Reading a minibinder's interface with nitrogenase

The binder covers a mostly helical surface of nitrogenase, where methionines and aromatic side chains lie among polar groups, with loops and charged residues around the edges. It is a 65-residue minibinder made of two helices joined by a loop. All structures and outcomes here are computed, so each effect on binding is a plausible estimate that has not been measured.

Target sequence: MKKIAIYGKGGIGKSTTVSNVSAAMAEMGLTVMQIGCDPKADSTRNLTGGKNIPTVLDTLREKGDIELDDLVFKSSTGVLCVESGGPVPGVGCAGRGIITAFEKLEELDAYEIYKPDVILYDVLGDVVCGGFAMPIRGGYADEVCIVTSGEMMSLYAATNIAHAVKSFGKRGYASLRGLILNSKKIENEQELVRKVAEEIETPVIHSMERDPYVQKAEALGKTVVEAFPECDMAKHYGTLAKILLEGGK

Starting binder: LERLKRDFRAADRQQQQEARDQARAVAADGDADEDDRELVRIRFESIASLPGFMERFMADLARRQ

Here is the predicted structure of the unmutated complex.
């Protein structure tokens, strides 16, 4: 079972990337679980028909007895979808919603029951404190990928996440797999990102450019992989999925 | 080059502010542990390391033009 956390600055296309990778892995015949770790709870929206699913936190507040089927939702592509929910970061850095969601899934034996081949954590990506750090420090993820562009705020977030992962990696926690470049076609972007990757001692494992098919698929409430499986962008997500399945070793 | 300098300075200011906000939140959080405090230290160190790198990168670009 592979457990991968995906971090990145908000607005960088992280959830789109994770959802298309999940769909691509499911198309390969793998059982994939995607866990949204963002208070906006929209990580899995393009897997679930363009609609948000109930969050773990809201479900716990609304129900006394909780079953696993109340928390885990199977998408049309076969991806098992979970949204943690929780308060917005910045107040106390506790991230209790994420911690509570992870503990509840374990309590209900979600991993023994569903037996996923891959778990992808889609994490609110520029805040590495409290519960938002749990995929790194809590032993939930084995590897971390960082989605970035050549935008300065994205590069600051990538550098911060990389240093945090390396610090806790010395304790036997998650390791840094690499950067995923979602290109914004910024002047000198390729060279800047390459040099930042060298500075933080991690590879750029895949690079993708903007593609109109992403927006077209989202208008249908679908991933590119589901809606337009033959387009070049779907093939790029398939290549990334294969890279992630091989691991950093 | 002037756009890159401006964007860098704006991002640096915002990152400094966010790191201070994180430090205050961790200090006020009774449930915060040593790992939370370590993450704050790592963030300040990370922010401090990027200006030197960016200054070298921008100087290299200026030489090639």
């Amino acid at each position: 079972m592979k457990k991968i956390a995906i971090y990145g600055k908000g607005g960088i296309g992280k959830s789109t990337t994770v959802s298309n990778v999940s769909a691509a892995m499911a198309e390969m015949g793998l059982t994939v679980m995607q866990i949204g770790c963002d208070p906006k709870a929209d990580s899995t929206r393009n897997l679930t028909g363009g609609k948000n699913i109930p969050t773990v936190l809201d479900t716990l507040r609304e129900k006394g007895d909780i079953e696993l089927d109340d928390l885990v939702f199977k998408s049309s592509t076969g991806v098992l979808c979970v949204e943690s929910g929780g308060p917005v970061p910045g107040v106390g850095c506790a991230g209790r919603g994420i911690i509570t969601a992870f503990e509840k899934l374990e309590e209900l034996d979600a991993y023994e029951i569903y037996k996923p081949d891959v778990i992808l954590y889609d994490v609110l990506g520029d805040v590495v404190c409290g519960g938002f750090a749990m995929p790194i420090r809590g032993g939930y993820a084995d590897e971390v990928c960082i989605v970035t562009s050549g935008e300065m705020m994205s590069l600051y977030a990538a550098t911060n996440i990389a240093h945090a992962v390396k610090s806790f990696g010395k304790r036997g926690y998650a390791s840094l797999r690499g950067l995923i470049l979602n290109s914004k076609k910024i002047e000198n972007e390729q060279e800047l990102v390459r040099k930042v990757a060298e500075e933080i001692e991690t590879p750029v494992i895949h690079s993708m450019e903007r593609d109109p098919y992403v927006q077209k698929a989202e208008a249908l409430g679908k991933t590119v992989v589901e809606a337009f499986p033959e387009c070049d962008m779907a093939k790029h997500y398939g290549t990334l999925a294969k890279i992630l399945l091989e691991g950093g070793k | 080059l002037e756009r890159l300098k401006r964007d860098f300075r704006a991002a640096d200011r915002q990152q400094q502010q966010e790191a201070r906000d994180q430090a205050r939140a961790v200090a006020a959080d009774g449930d915060a542990d040593e790992d939370d405090r370590e993450l704050v230290r790592i963030r300040f160190e990370s922010i401090a390391s990027l200006p030197g790198f960016m200054e070298r990168f921008m100087a290299d670009l200026a030489r090639r033009q």

Each mutant is compared with the baseline, the best design so far, which is initially the starting binder. Replacements always refer to the binder.

What does A25Q do, given that A25 in the first helix only grazes the target's G92? Prediction: the modelled interaction is essentially unchanged, and the baseline stays. Q25 finds no lasting partner, suggesting that this position contributes little.

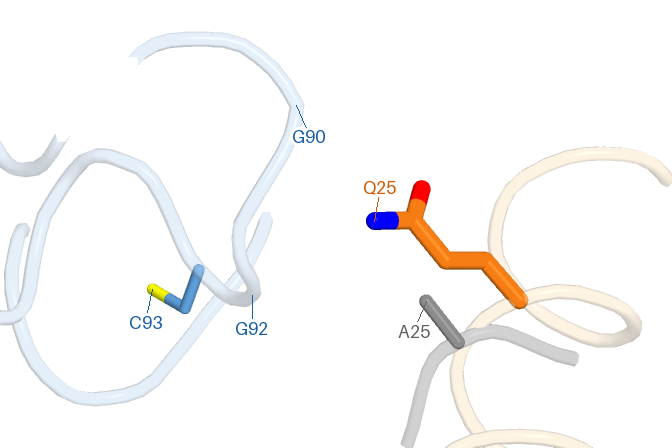
A25Q near target G90, G92 and C93, with the old side chain gray, the new one orange and target residues blue. Throughout, dashed lines are the polar contacts of just the one model drawn; the description keeps to bonds found in a majority of the models.

In the second helix, S46 rests against target N160 and H163 and hydrogen-bonds to the histidine. How does S46T fare? Prediction: it comes out ahead and becomes the baseline. T46 hydrogen-bonds to both residues and reaches target T159, although the binder's R43 and I47 lose contacts. The added methyl group probably improves the fit while preserving a hydroxyl for this polar patch.

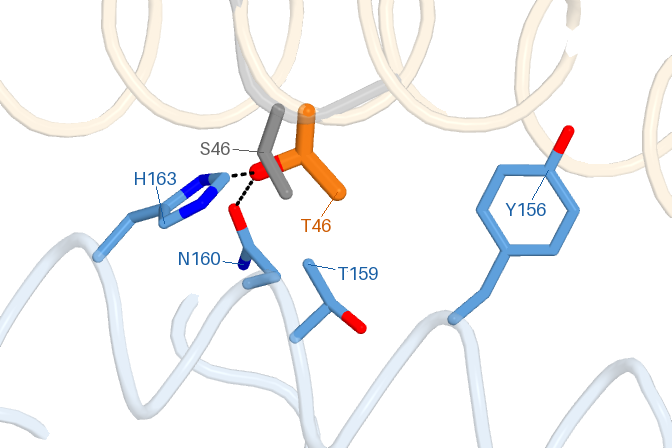
S46T with target Y156, T159, N160 and H163.

What follows from D29E+E38T+F53Y? In the baseline, the loop residue D29 forms a salt bridge with target R96, E38 hydrogen-bonds to S167, and F53 lies against L192, K195, V196 and E199. Prediction: the modelled interaction gets much weaker, and the mutant is dropped. E29 loses the salt bridge, T38 trades the hydrogen bond for contact with target F168, and Y53 retains only E199. A hydroxyl may suit the greasy site at 53 poorly, but any of these replacements could be responsible.

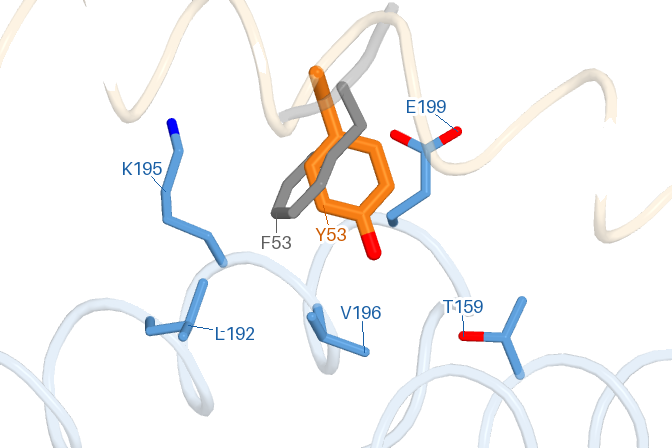
F53Y with target T159, L192, K195, V196 and E199.

Consider L50E+F53Y+F57W, all in the second helix. L50 touches target Y156, F53 covers the patch around V196, and F57 lies against E191, L192 and K195. What happens? Prediction: this mutant falls far behind and is discarded. It cannot be placed on the target with confidence, so its contacts are unknown. Adding a charge and enlarging both rings may disrupt this hydrophobic face.

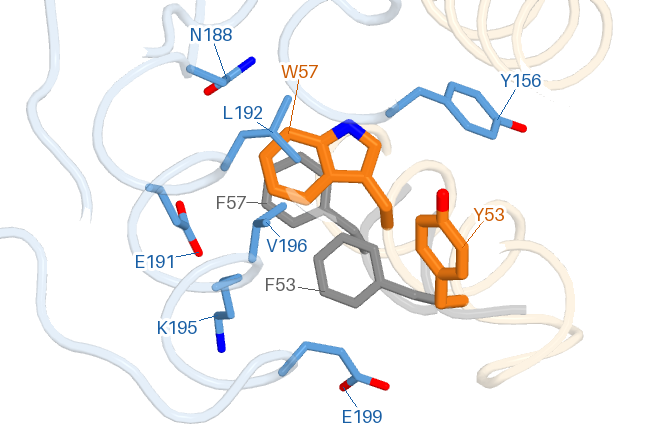
F53Y and F57W, overlaid on the baseline's pose, with target Y156, N188, E191, L192, K195, V196 and E199.

Near the binder's C-terminus, R64 forms a salt bridge with target E191. What is the effect of R64Y? Prediction: the modelled interaction weakens, so arginine stays. Y64 makes no persistent contact. The binder's D60 gains a salt bridge with target K195, which apparently does not make up for the lost charge pair.

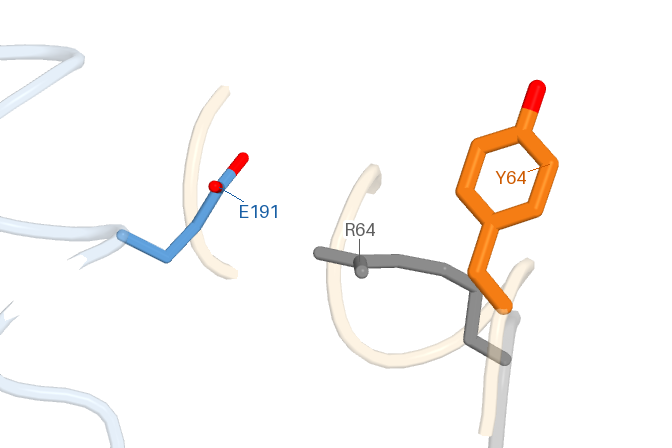
R64Y with target E191.

How does L50K compare, replacing the leucine that touches target Y156? Prediction: it comes out about level and is not adopted. K50 keeps that contact, hydrogen-bonds to target T159 and forms a salt bridge with E199. Lysine's long carbon chain can stand in for leucine, while the cost of taking its charge out of water may cancel the new bonds.

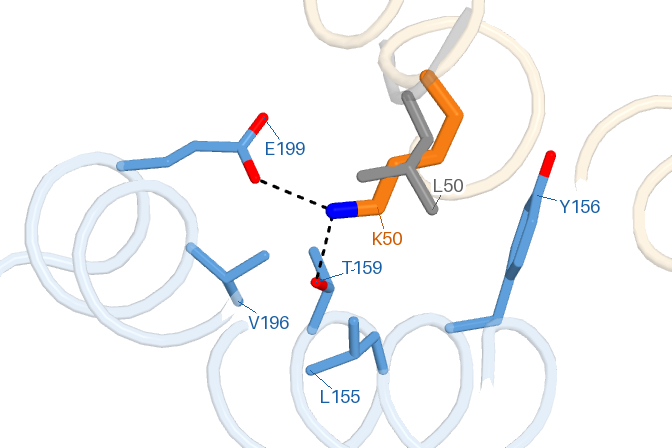
L50K with target L155, Y156, T159, V196 and E199.

R3 pairs with target E187, A11 sits against M152, M153 and Y156, and I42 meets H163, A164 and S167. Where does R3V+A11E+I42L land? Prediction: far behind, leaving the baseline as it is. V3 loses the salt bridge. E11 and L42 keep their neighbours, but the binder's Q14 and Q15 lose contact with target M153. A carboxylate among methionines is a plausible liability, though its effect is not isolated.

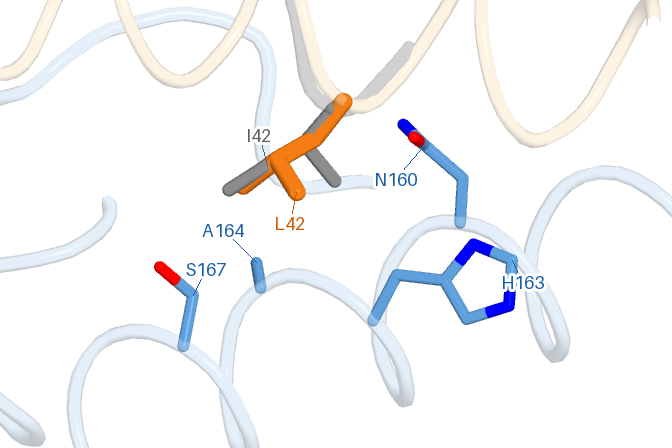
I42L with target N160, H163, A164 and S167.

What about F8H+T46A+P51H? F8 lies against target M152 and Y156, T46 touches T159 and hydrogen-bonds to N160 and H163, and P51 just brushes Y156. Prediction: the modelled interaction gets much stronger, and all three replacements enter the baseline. H8 keeps M152 and gains a hydrogen bond to Y156. A46 fits against T159, N160 and H163 without hydrogen bonds, and H51 remains peripheral. The new bond may help, as may alanine's preference for helices or the removal of a helical proline, but the credit cannot be divided.

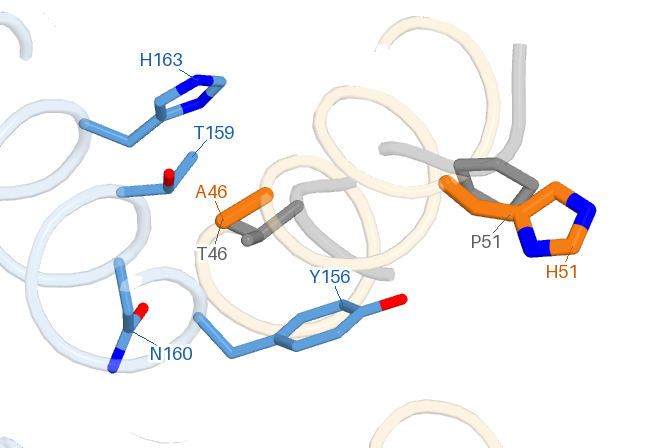
T46A and P51H with target Y156, T159, N160 and H163.

How does F57V fare, where the phenylalanine spans target E191, L192 and K195? Prediction: it comes out behind, and F57 is retained. V57 has no stable contact with the target. Valine is probably too short to cover the leucine and the carbon stretches of the two charged side chains.

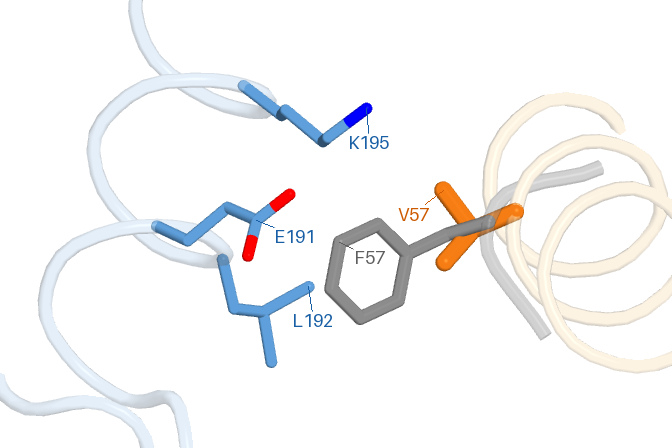
F57V with target E191, L192 and K195.

I47 leans against target Y156. What comes of swapping it for its isomer, I47L? Prediction: the modelled interaction gets weaker, so isoleucine remains. L47 still touches Y156, while the binder's H8 loses target M152. The different branching may shift the helices, but the contacts offer no clear explanation.

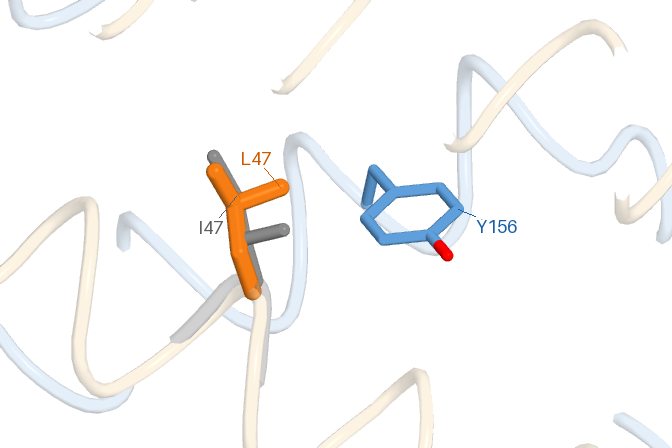
I47L with target Y156.

What does A11Y do at the alanine facing target M152, M153 and Y156? Prediction: the mutant trails the baseline and is set aside. Y11 touches the same residues, but the binder's H8 loses its contact with M152 and its hydrogen bond to Y156, and D12 no longer rests against that ring. The bulk probably pushes the first helix out of place.

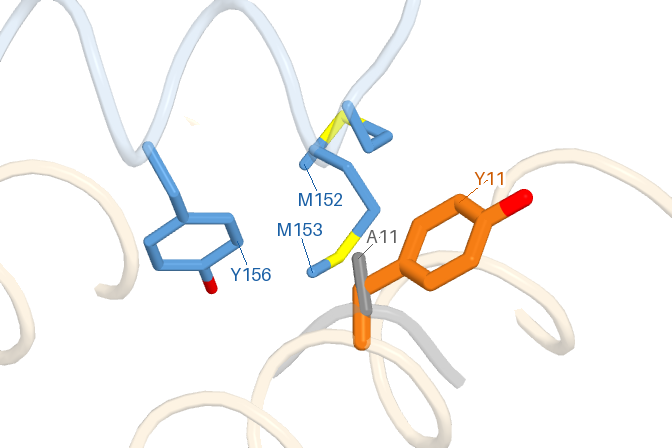
A11Y with target M152, M153 and Y156.

Take L1P+A11F+L61I. L1 has no regular target partner, A11 faces the methionines and Y156, and L61 touches target N188. How does it compare? Prediction: it comes out well behind and is not kept. P1 stays uninvolved, I61 only skims N188 and E191, and F11 contacts the methionines but misses Y156. The binder's H8 loses the same contacts as with A11Y, consistent with crowding at 11, although the other replacements may contribute.

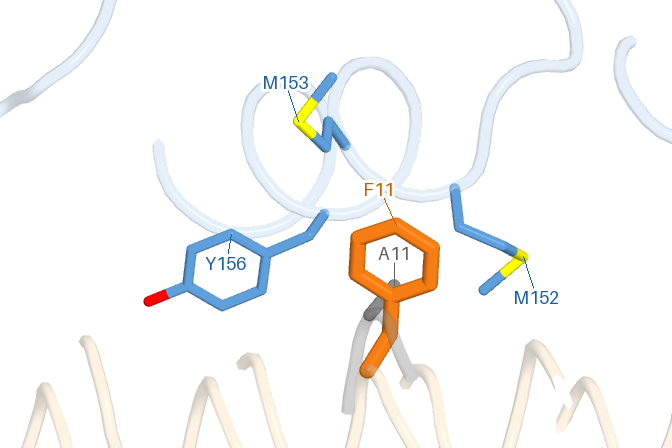
A11F with target M152, M153 and Y156.

L4 lightly touches target M152 and L192, D36 hydrogen-bonds to the backbone of G130, and I42 lies against H163, A164, S167 and F168. What results from L4F+D36E+I42N? Prediction: a much weaker modelled interaction, so the baseline holds. F4 makes fuller contact, but E36 loses the backbone bond. N42 keeps A164 and hydrogen-bonds to S167 while giving up H163 and F168. The lost backbone bond and reduced hydrophobic cover could both outweigh the gains.

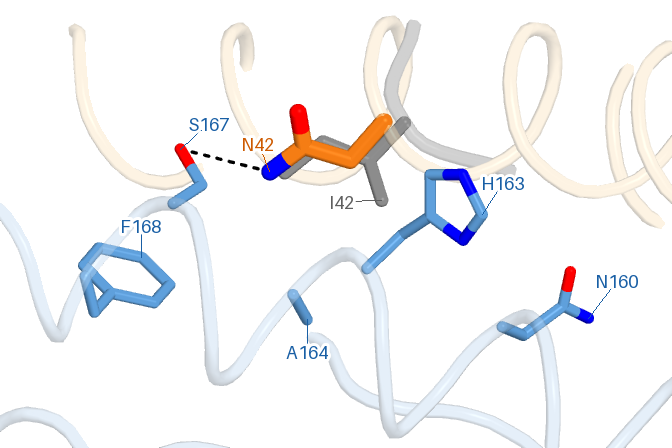
I42N with target N160, H163, A164, S167 and F168.

How does A11L+L39W+F57I turn out? A11 adjoins target M152, M153 and Y156, L39 nestles among V127, C129, A133 and F168, and F57 covers E191, L192 and K195. Prediction: it falls far behind, and none of it is carried forward. W39 leaves V127 and C129 and reaches A164, while I57 keeps only K195. L11 retains its neighbours, but the binder's D12 loses Y156. Each site may have a side chain of the wrong size, though their shares are unknown.

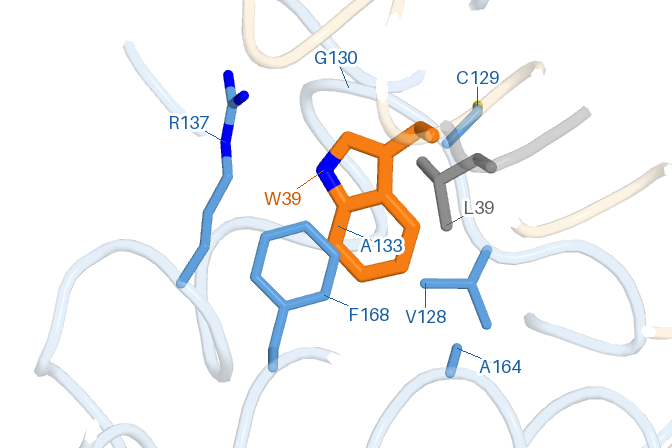
L39W with target V128, C129, G130, A133, R137, A164 and F168.

D35, early in the second helix, touches target F168 and forms salt bridges with R137 and R171. What does D35R do? Prediction: the modelled interaction weakens, and aspartate stays. R35 puts a positive charge beside both arginines. Repulsion in place of attraction is the likely cause, even though the binder's D36 picks up a salt bridge with R137.

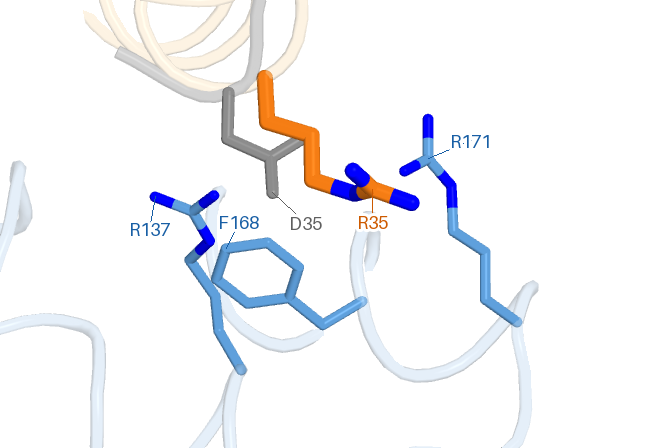
D35R with target R137, F168 and R171.

The best design overall differs from the start by F8H+S46A+P51H. It comes out far ahead of the start in the prediction, with a confidently modelled interface.

Final binder: LERLKRDHRAADRQQQQEARDQARAVAADGDADEDDRELVRIRFEAIASLHGFMERFMADLARRQ

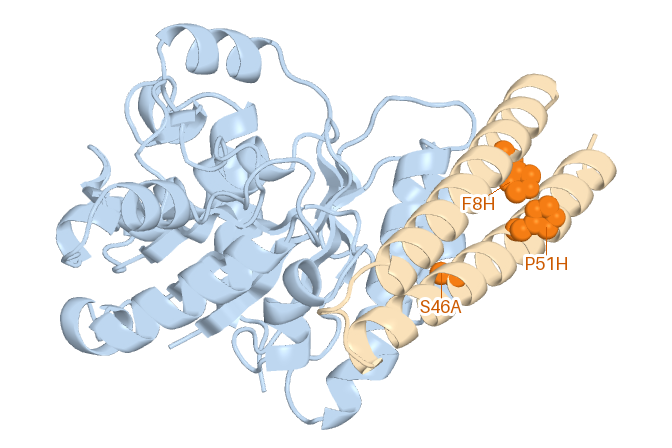
The final complex, with the target pale blue, the binder pale orange and side chains that differ from the start as orange spheres.

Around the target's M152, M153 and Y156, the predictions favor a small residue at binder position 11, with H8 and D12 hydrogen-bonding to the tyrosine and isoleucine at 47. Alanine at 46 and histidines at 8 and 51 are supported only as a set. Position 50 accepts leucine or lysine.

The best models use phenylalanines at 53 and 57 to cover the target's L192 region, and medium-sized hydrophobic residues, L39 and I42, beside its F168. The evidence is most direct for 57, since 39, 42 and 53 change only in combinations. At the edges, the predictions favor complementary charges: D35 against target R137 and R171, and R64 against E191. The best design also keeps D29 paired with target R96 and D36 bonded to the backbone of G130. The changes to avoid, as modelled, are added bulk at 11, a short side chain at 57, a positive charge at 35 and the loss of one at 64.